The target is ribosomal RNA large subunit methyltransferase H from Lentisphaerota.

Target sequence: MLIKLVLVGRLKDRAMQARCDEFAKWLSPYAKLEVVELPDSTVAKEGLAILKSLGRERNAAVVVLSEEGREFTSVQFAEKLGSYDRKIVFVIGGPYGLAPEVKQRADLLWSLSKLTFTHELARLLLFEQLFRATNILHGGSYHNP

Starting minibinder sequence: GGDYNPGVPDDARIRVDVVAYSDEEPEPSRTTADILHGDINDYADEWENDPDFDEVEVRWYLQ

Co-folded model of the target and the binder:
């Protein structure tokens, strides 16, 4: 499984970064992961940088994290992730949201929750959910409903 | 980590760190990737030939 993450900003919290790194390590037997951290800027400039990073992908499923997106259970998300037969790109915008053009490029808008999270917490949650989903797909016991 | 090592198998997993600079932005973009060693030259070329960046630093090491 080939996964790319396109993330706006750097994760400044060392403990959150360490947890992301740990999930990435646990994910590594099941997926090859590419993580792109784009600089913070205006929403319009961030949108252009995201679209350019997506443009390097010739045939990828584009999943954009957005509060207006579809919600899944952990099992539903695992089934959705496993249904892709191509590289998957996840996008998390900066604190001021995403340019409309980025949302228009999405094959799927995905909502983690109706609650609002900081972009740093959304990043941590994304890493955990990717590991949880791949663990479900490979018969692991990390997911304990 | 560091430089290319021709004694490393092509199917070995490596971590690649990329720092890409644009004169239009005060901060660079930063990428980490998990790839096969046999793909490192093509991966680095893709970054180094990207017209959106003025300077690119590519480093890798075994996991």
């Amino acid at each position: 499984m080939l996964i790319k993450l396109v993330l706006v900003g750097r994760l400044k919290d060392r403990a959150m970064q360490a947890r992301c790194d740990e999930f990435a390590k646990w994910l590594s037997p099941y997926a090859k992961l590419e993580v792109v951290e784009l600089p913070d800027s205006t929403v319009a400039k961030e949108g252009l940088a995201i679209l350019k990073s997506l443009g390097r992908e010739r045939n990828a499923a584009v999943v954009v994290l957005s509060e207006e997106g579809r919600e899944f259970t952990s099992v539903q998300f695992a089934e959705k992730l496993g249904s892709y037969d191509r590289k998957i790109v996840f996008v998390i915008g900066g604190p001021y949201g995403l340019a409309p053009e980025v949302k228009q490029r999405a094959d799927l808008l995905w909502s983690l929750s109706k609650l609002t999270f900081t972009h740093e917490l959304a990043r941590l949650l994304l890493f955990e959910q990717l590991f949880r989903a791949t663990n479900i797909l490979h018969g692991g016991s990390y997911h304990n409903p | 980590g560091g430089d290319y090592n021709p004694g490393v198998p092509d199917d070995a997993r490596i971590r690649v760190d990329v720092v890409a600079y644009s004169d239009e932005e005060p901060e660079p973009s930063r990428t980490t990737a998990d790839i096969l060693h046999g793909d490192i030259n093509d991966y680095a070329d893709e970054w180094e030939n990207d017209p959106d960046f003025d300077e690119v630093e590519v480093r890798w090491y075994l996991q």

All structures and binding outcomes described here are computed predictions, and none was measured.

## Variant 1: S29K

S29K, in the binder's second strand, ranked worse than the starting design. The serine had rested against target L38, whereas the lysine variant could not be placed reliably. A long, charged side chain probably suits that hydrophobic neighbour poorly. The start remained the current lead.

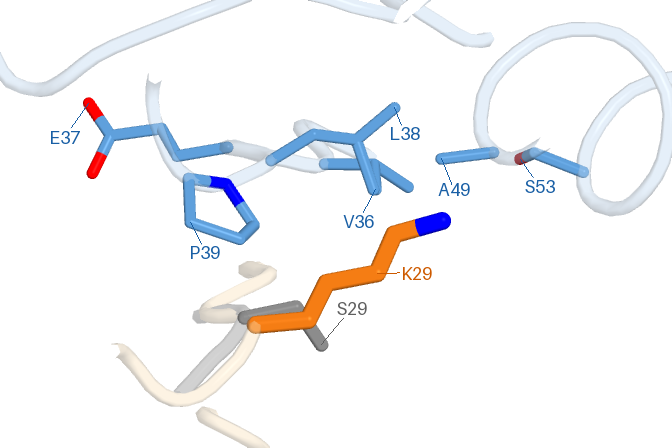
S29K laid onto the earlier pose, with the old side chain gray, the new one orange and target residues, including V36, L38 and P39, blue. The close-ups each come from a single predicted structure, whose polar contacts are dashed; a bond that most other predictions lack is treated as absent in the text.

## Variant 2: T32I

T32I, further along that strand, left the ranking about level and was not kept. The threonine had shared a backbone hydrogen bond with target V35. With isoleucine, the binder adopted another pose, in which this position had no consistent partner.

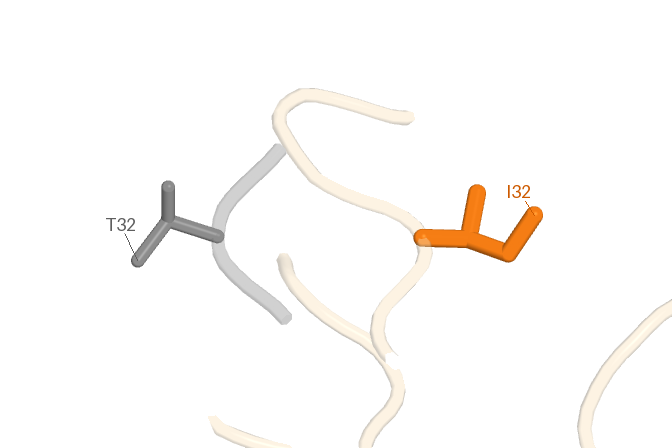
T32I with the old binder laid onto the new pose, and no target residue near enough to draw.

## Variant 3: S29V

S29V ranked far better and became the current lead. Like serine, valine lay against target L38, but it is nonpolar and favors strand geometry, and either property could explain why it did better than both serine and lysine. Binder D50 also gained a salt bridge to target K52.

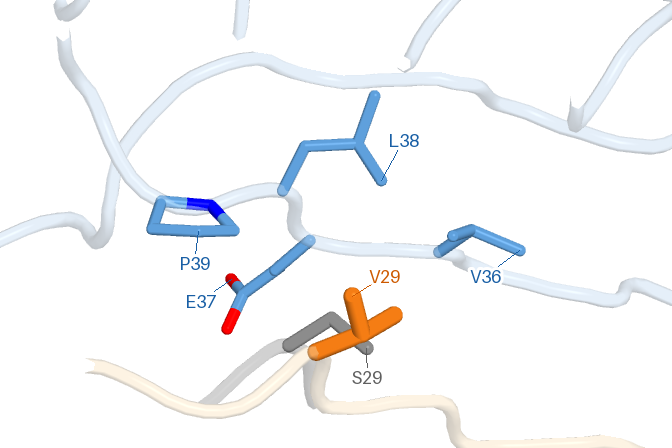
S29V beside target V36, E37, L38 and P39.

## Variant 4: T31A

With T31A in the second strand, the design ranked better, and the replacement was carried forward. Threonine had touched target E34 and V36. Alanine kept only the V36 contact, while binder W47 now reached that valine too. The smaller side chain may have made room for the tryptophan.

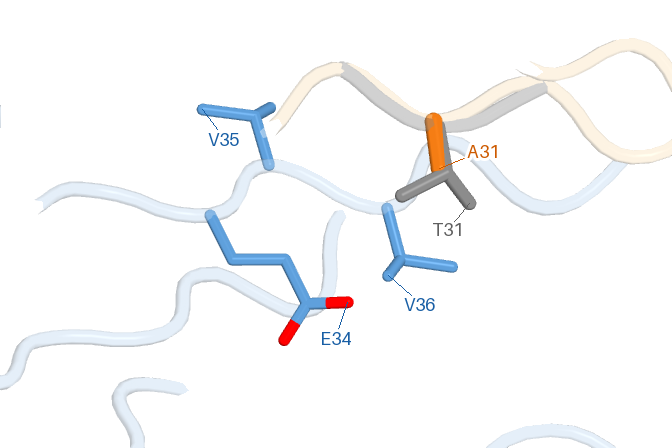
T31A beside target E34, V35 and V36.

## Variant 5: W47R

W47R, in the binder's helix, ranked far worse than the current lead. It traded tryptophan's contact with target V36 for a salt bridge to target E34. Binder Y43 lost its packing against E34, and binder D50 its bridge to target K52, although binder D52 gained one to target R56. The new charge pairs apparently could not replace the aromatic packing.

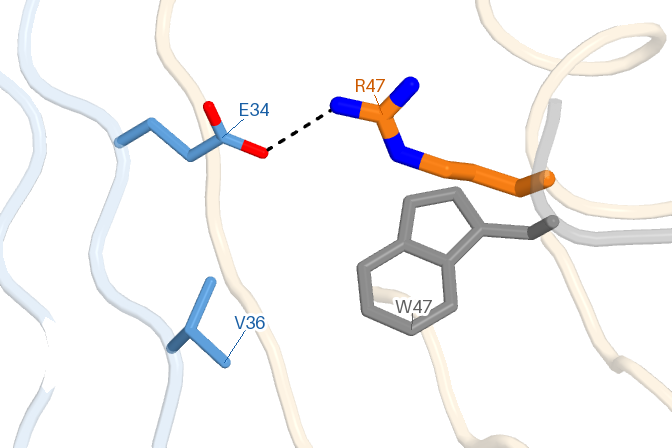
W47R with target E34 and V36.

## Variant 6: E27R/D34H

Together, E27R/D34H ranked far worse. Binder loop residue E27 had leaned on target P39, while D34, in the second strand, touched target K32 and paired with the backbone of target L33. The variant gave no dependable binding pose, and the blame cannot be divided between the replacements.

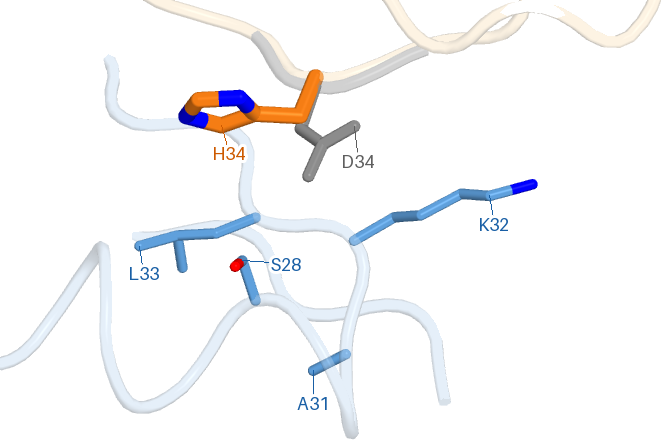
D34H laid onto the earlier pose, near target S28, A31, K32 and L33.

## Variant 7: E25R/D50E

The loop replacements E25R/D50E also ranked far worse. Binder E25 had grazed target K45, and binder D50 had formed salt bridges with target K52 and R56. The variant's placement was uncertain. Arginine near K45 might be repelled, or the longer glutamate might fit poorly, but neither was tested alone.

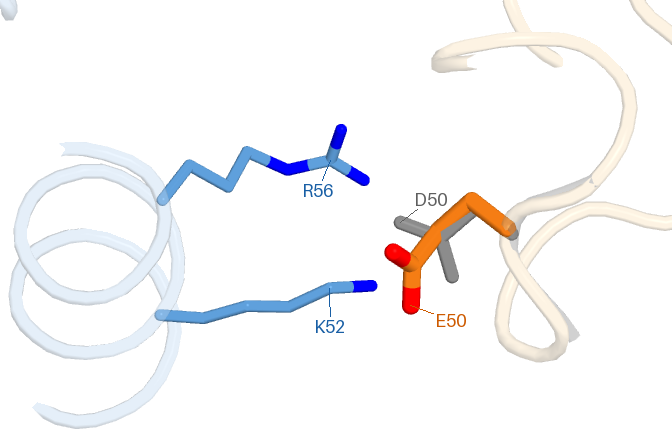
D50E laid onto the earlier pose, near target K52 and R56.

## Variant 8: E46D

E46D, in the helix, ranked about the same and was not adopted. Glutamate had formed a salt bridge with target R56, which the shorter aspartate hardly reached. That bridge seems dispensable, perhaps because binder D50 also paired with R56 in the current lead.

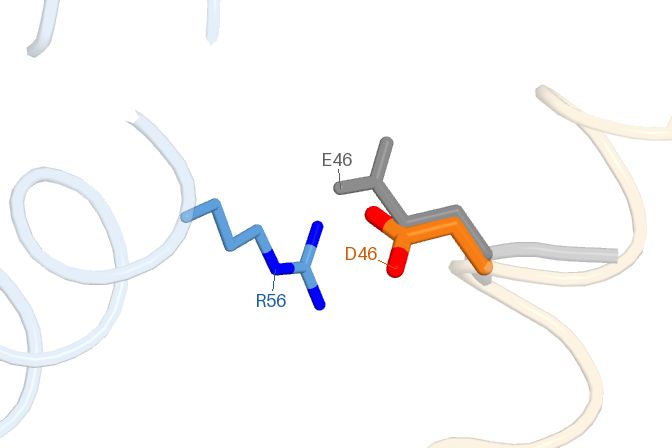
E46D with target R56.

## Variant 9: Y4D

Y4D, in the binder's N-terminal loop, ranked far worse. Neither residue made a lasting contact with the target, yet the pose changed. Direct contacts do not explain the loss, though an effect on the binder's own fold is possible.

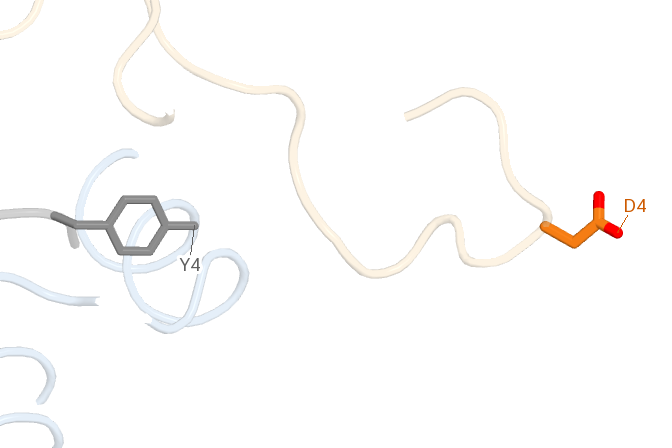
Y4D with the old binder laid onto the new pose, and no target residue within drawing range.

## Variant 10: T32V

T32V roughly tied with the current lead and was set aside. Valine preserved threonine's backbone hydrogen bond to target V35. The two have similar branched shapes, so the threonine hydroxyl probably contributed little.

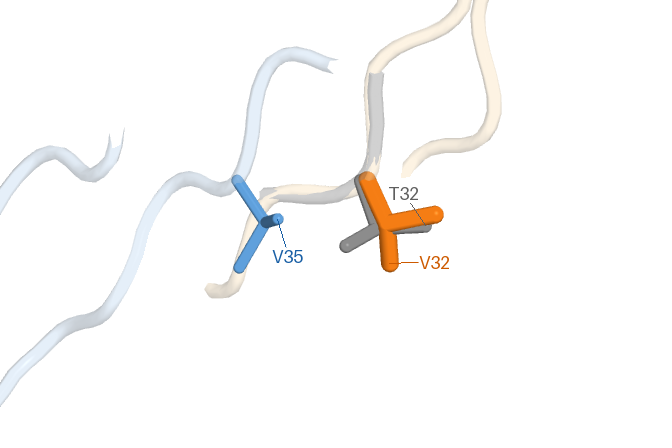
T32V beside target V35.

## Variant 11: R30S

The design ranked far worse with R30S in the second strand. Arginine had paired with the backbone of target E37 and lain against target R10 despite their like charges. With serine, no trustworthy pose emerged. Arginine's long side chain may supply packing or strand stability that outweighs the repulsion.

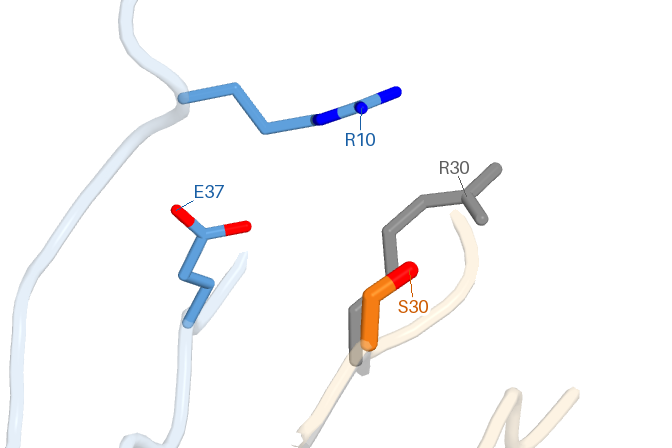
R30S laid onto the earlier pose, near target R10 and E37.

## Variant 12: D34Y

D34Y ranked better and became the current lead. Tyrosine kept the backbone hydrogen bond to target L33 and exchanged aspartate's contact with target K32 for packing against target A24, S28 and L33. Its ring plausibly covers the surface where the target's helix meets its strand.

Other contacts shifted too. Binder D39 and D52 gained salt bridges to target K32 and R56, respectively, and binder R13 reached target P29 while losing its hydrogen bond to target A31. Binder L36 left target K32, and binder D50 lost its bridge to target K52.

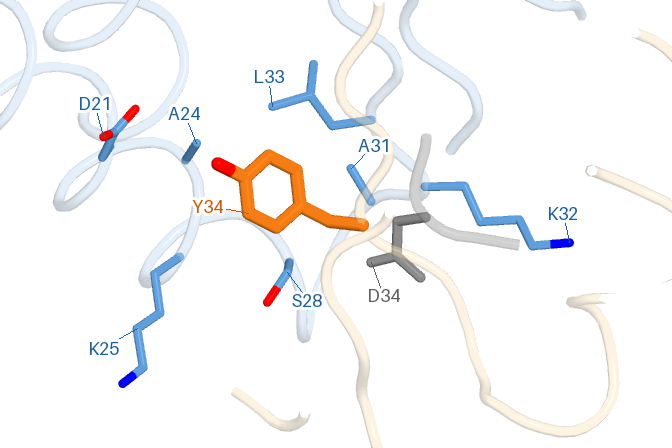
D34Y among target residues including A24, S28, K32 and L33.

## Variant 13: I35Y

I35Y, at the next strand position, ranked worse. Isoleucine had no regular target partner, and tyrosine only brushed target S28 and K32. Binder D39 gained packing against that lysine, but binder Q63 lost its hydrogen bond to target S28. Isoleucine may serve better in supporting the binder's own structure.

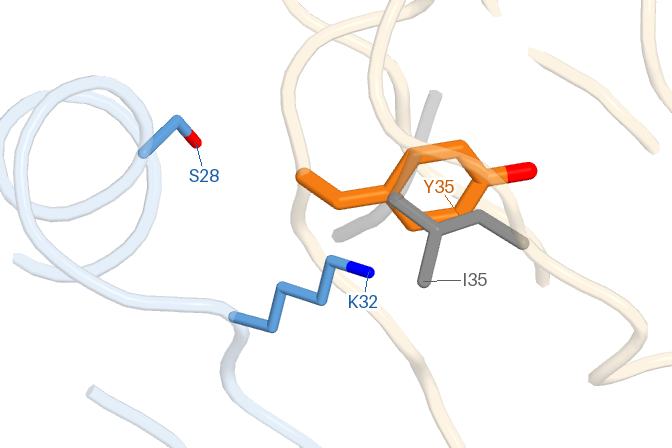
I35Y with target S28 and K32.

## Variant 14: P28S

P28S, in the loop before the second strand, ranked far worse. Proline had made only glancing contact with target P39. Serine held no stable contact, and the binder sat differently. Proline restricts the backbone, so it may help position the strand that follows.

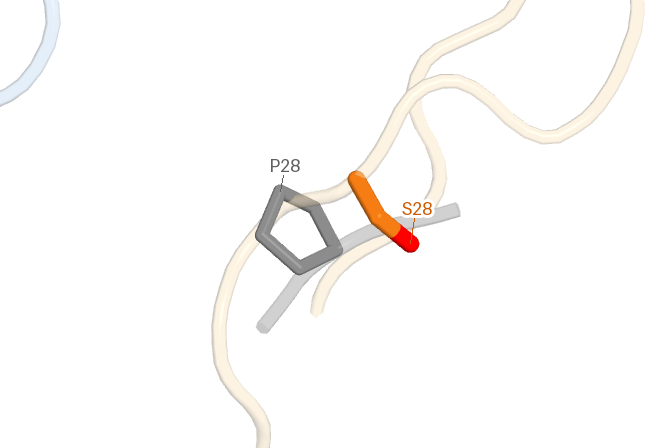
P28S with the old binder laid onto the new pose, and no target residue close enough to show.

## Variant 15: F53W

F53W, in the loop after the helix, made no real difference to the ranking and was not retained. Both rings merely skimmed target R56, so the extra bulk apparently found nothing more to cover.

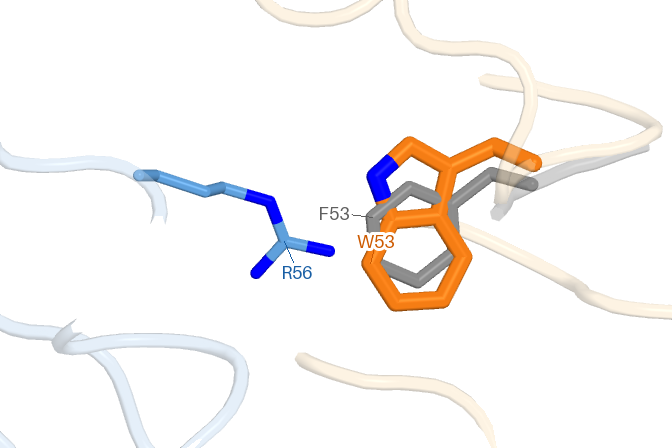
F53W beside target R56.

## Variant 16: D3Y/T32K

D3Y/T32K ranked better, and both replacements were carried forward. Position 3, in the N-terminal loop, had no persistent target contact before or after. The new binder K32 kept the backbone bond to target V35 and added a salt bridge to target D21, while binder R13 gained packing against target S28. The bridge is a tempting explanation, but this comparison cannot credit either replacement alone.

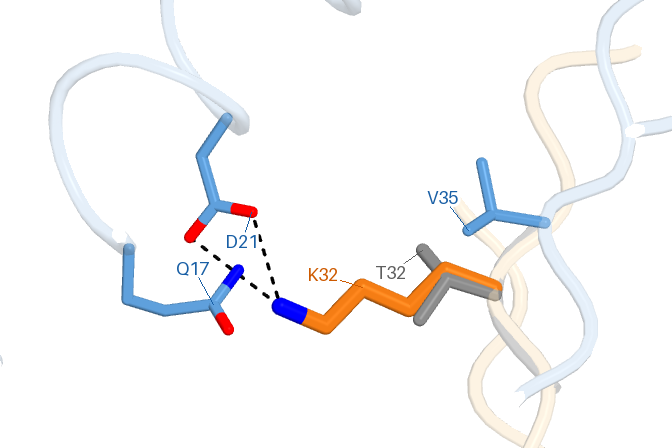
T32K with target Q17, D21 and V35.

## Variant 17: K32V

K32V in the binder ranked about level, so lysine stayed. Valine retained the backbone bond to target V35 and lost the bridge to target D21, which paired with binder R15 instead. Lysine therefore seems inessential: R15 may have compensated, or D3Y may have contributed to the previous gain.

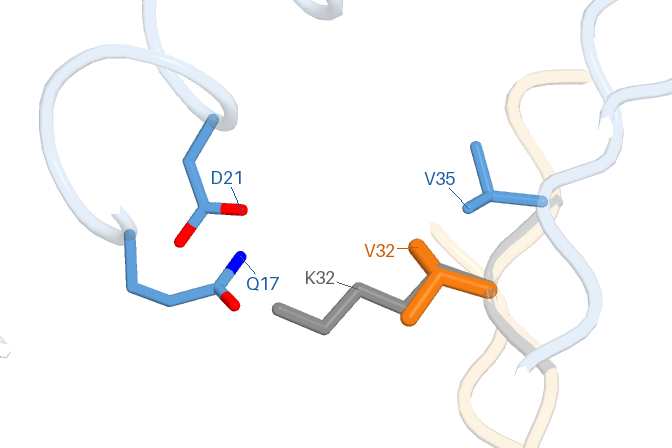
K32V with target Q17, D21 and V35.

## Variant 18: A33G

A33G, in the second strand, left the ranking essentially unchanged and was not kept. Alanine and glycine both made marginal contact with target L33 and E34, suggesting that the methyl group added little. Binder Q63 picked up a contact with target K25 without evident benefit.

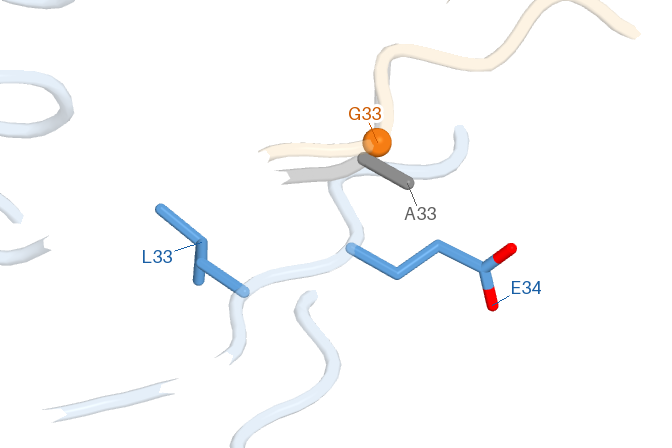
A33G beside target L33 and E34.

## The final design and what the predictions favor

The best design was variant 16, which carried D3Y/S29V/T31A/T32K/D34Y. It ranked far better than the start, and its interface was predicted with confidence.

Final sequence: GGYYNPGVPDDARIRVDVVAYSDEEPEPVRAKAYILHGDINDYADEWENDPDFDEVEVRWYLQ

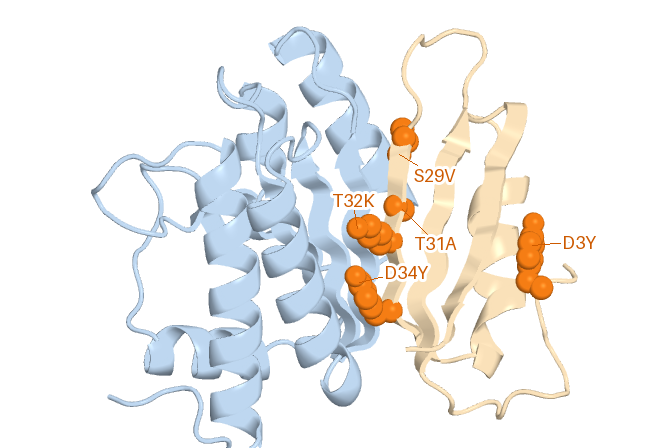
The final complex, with the target pale blue, the binder pale orange and side chains that differ from the start as orange spheres.

The predictions favor a binder strand whose positions 30, 32 and 34 pair with the backbone of target E37, V35 and L33. Along it, they prefer valine at 29 against target L38, a small alanine at 31 over target V36, and tyrosine at 34 reaching target A24 and L33. Binder position 32 is permissive: threonine, valine and lysine all kept the pairing, though isoleucine changed the pose in the starting design.

Beyond the strand, the favored model has aromatic binder residues Y43 and W47 against target E34 and V36. Acidic binder residues meet the target's basic ones: E25 with K45, D39 with K32, D50 with R56, and D52 with both K52 and R56.

The predictions argue against lysine at binder position 29, arginine at 47 and tyrosine at 35, and against the pairs E27R/D34H and E25R/D50E. They also favor keeping binder R30 despite its like-charged neighbour, and binder Y4 and P28 despite their having little or no contact with the target.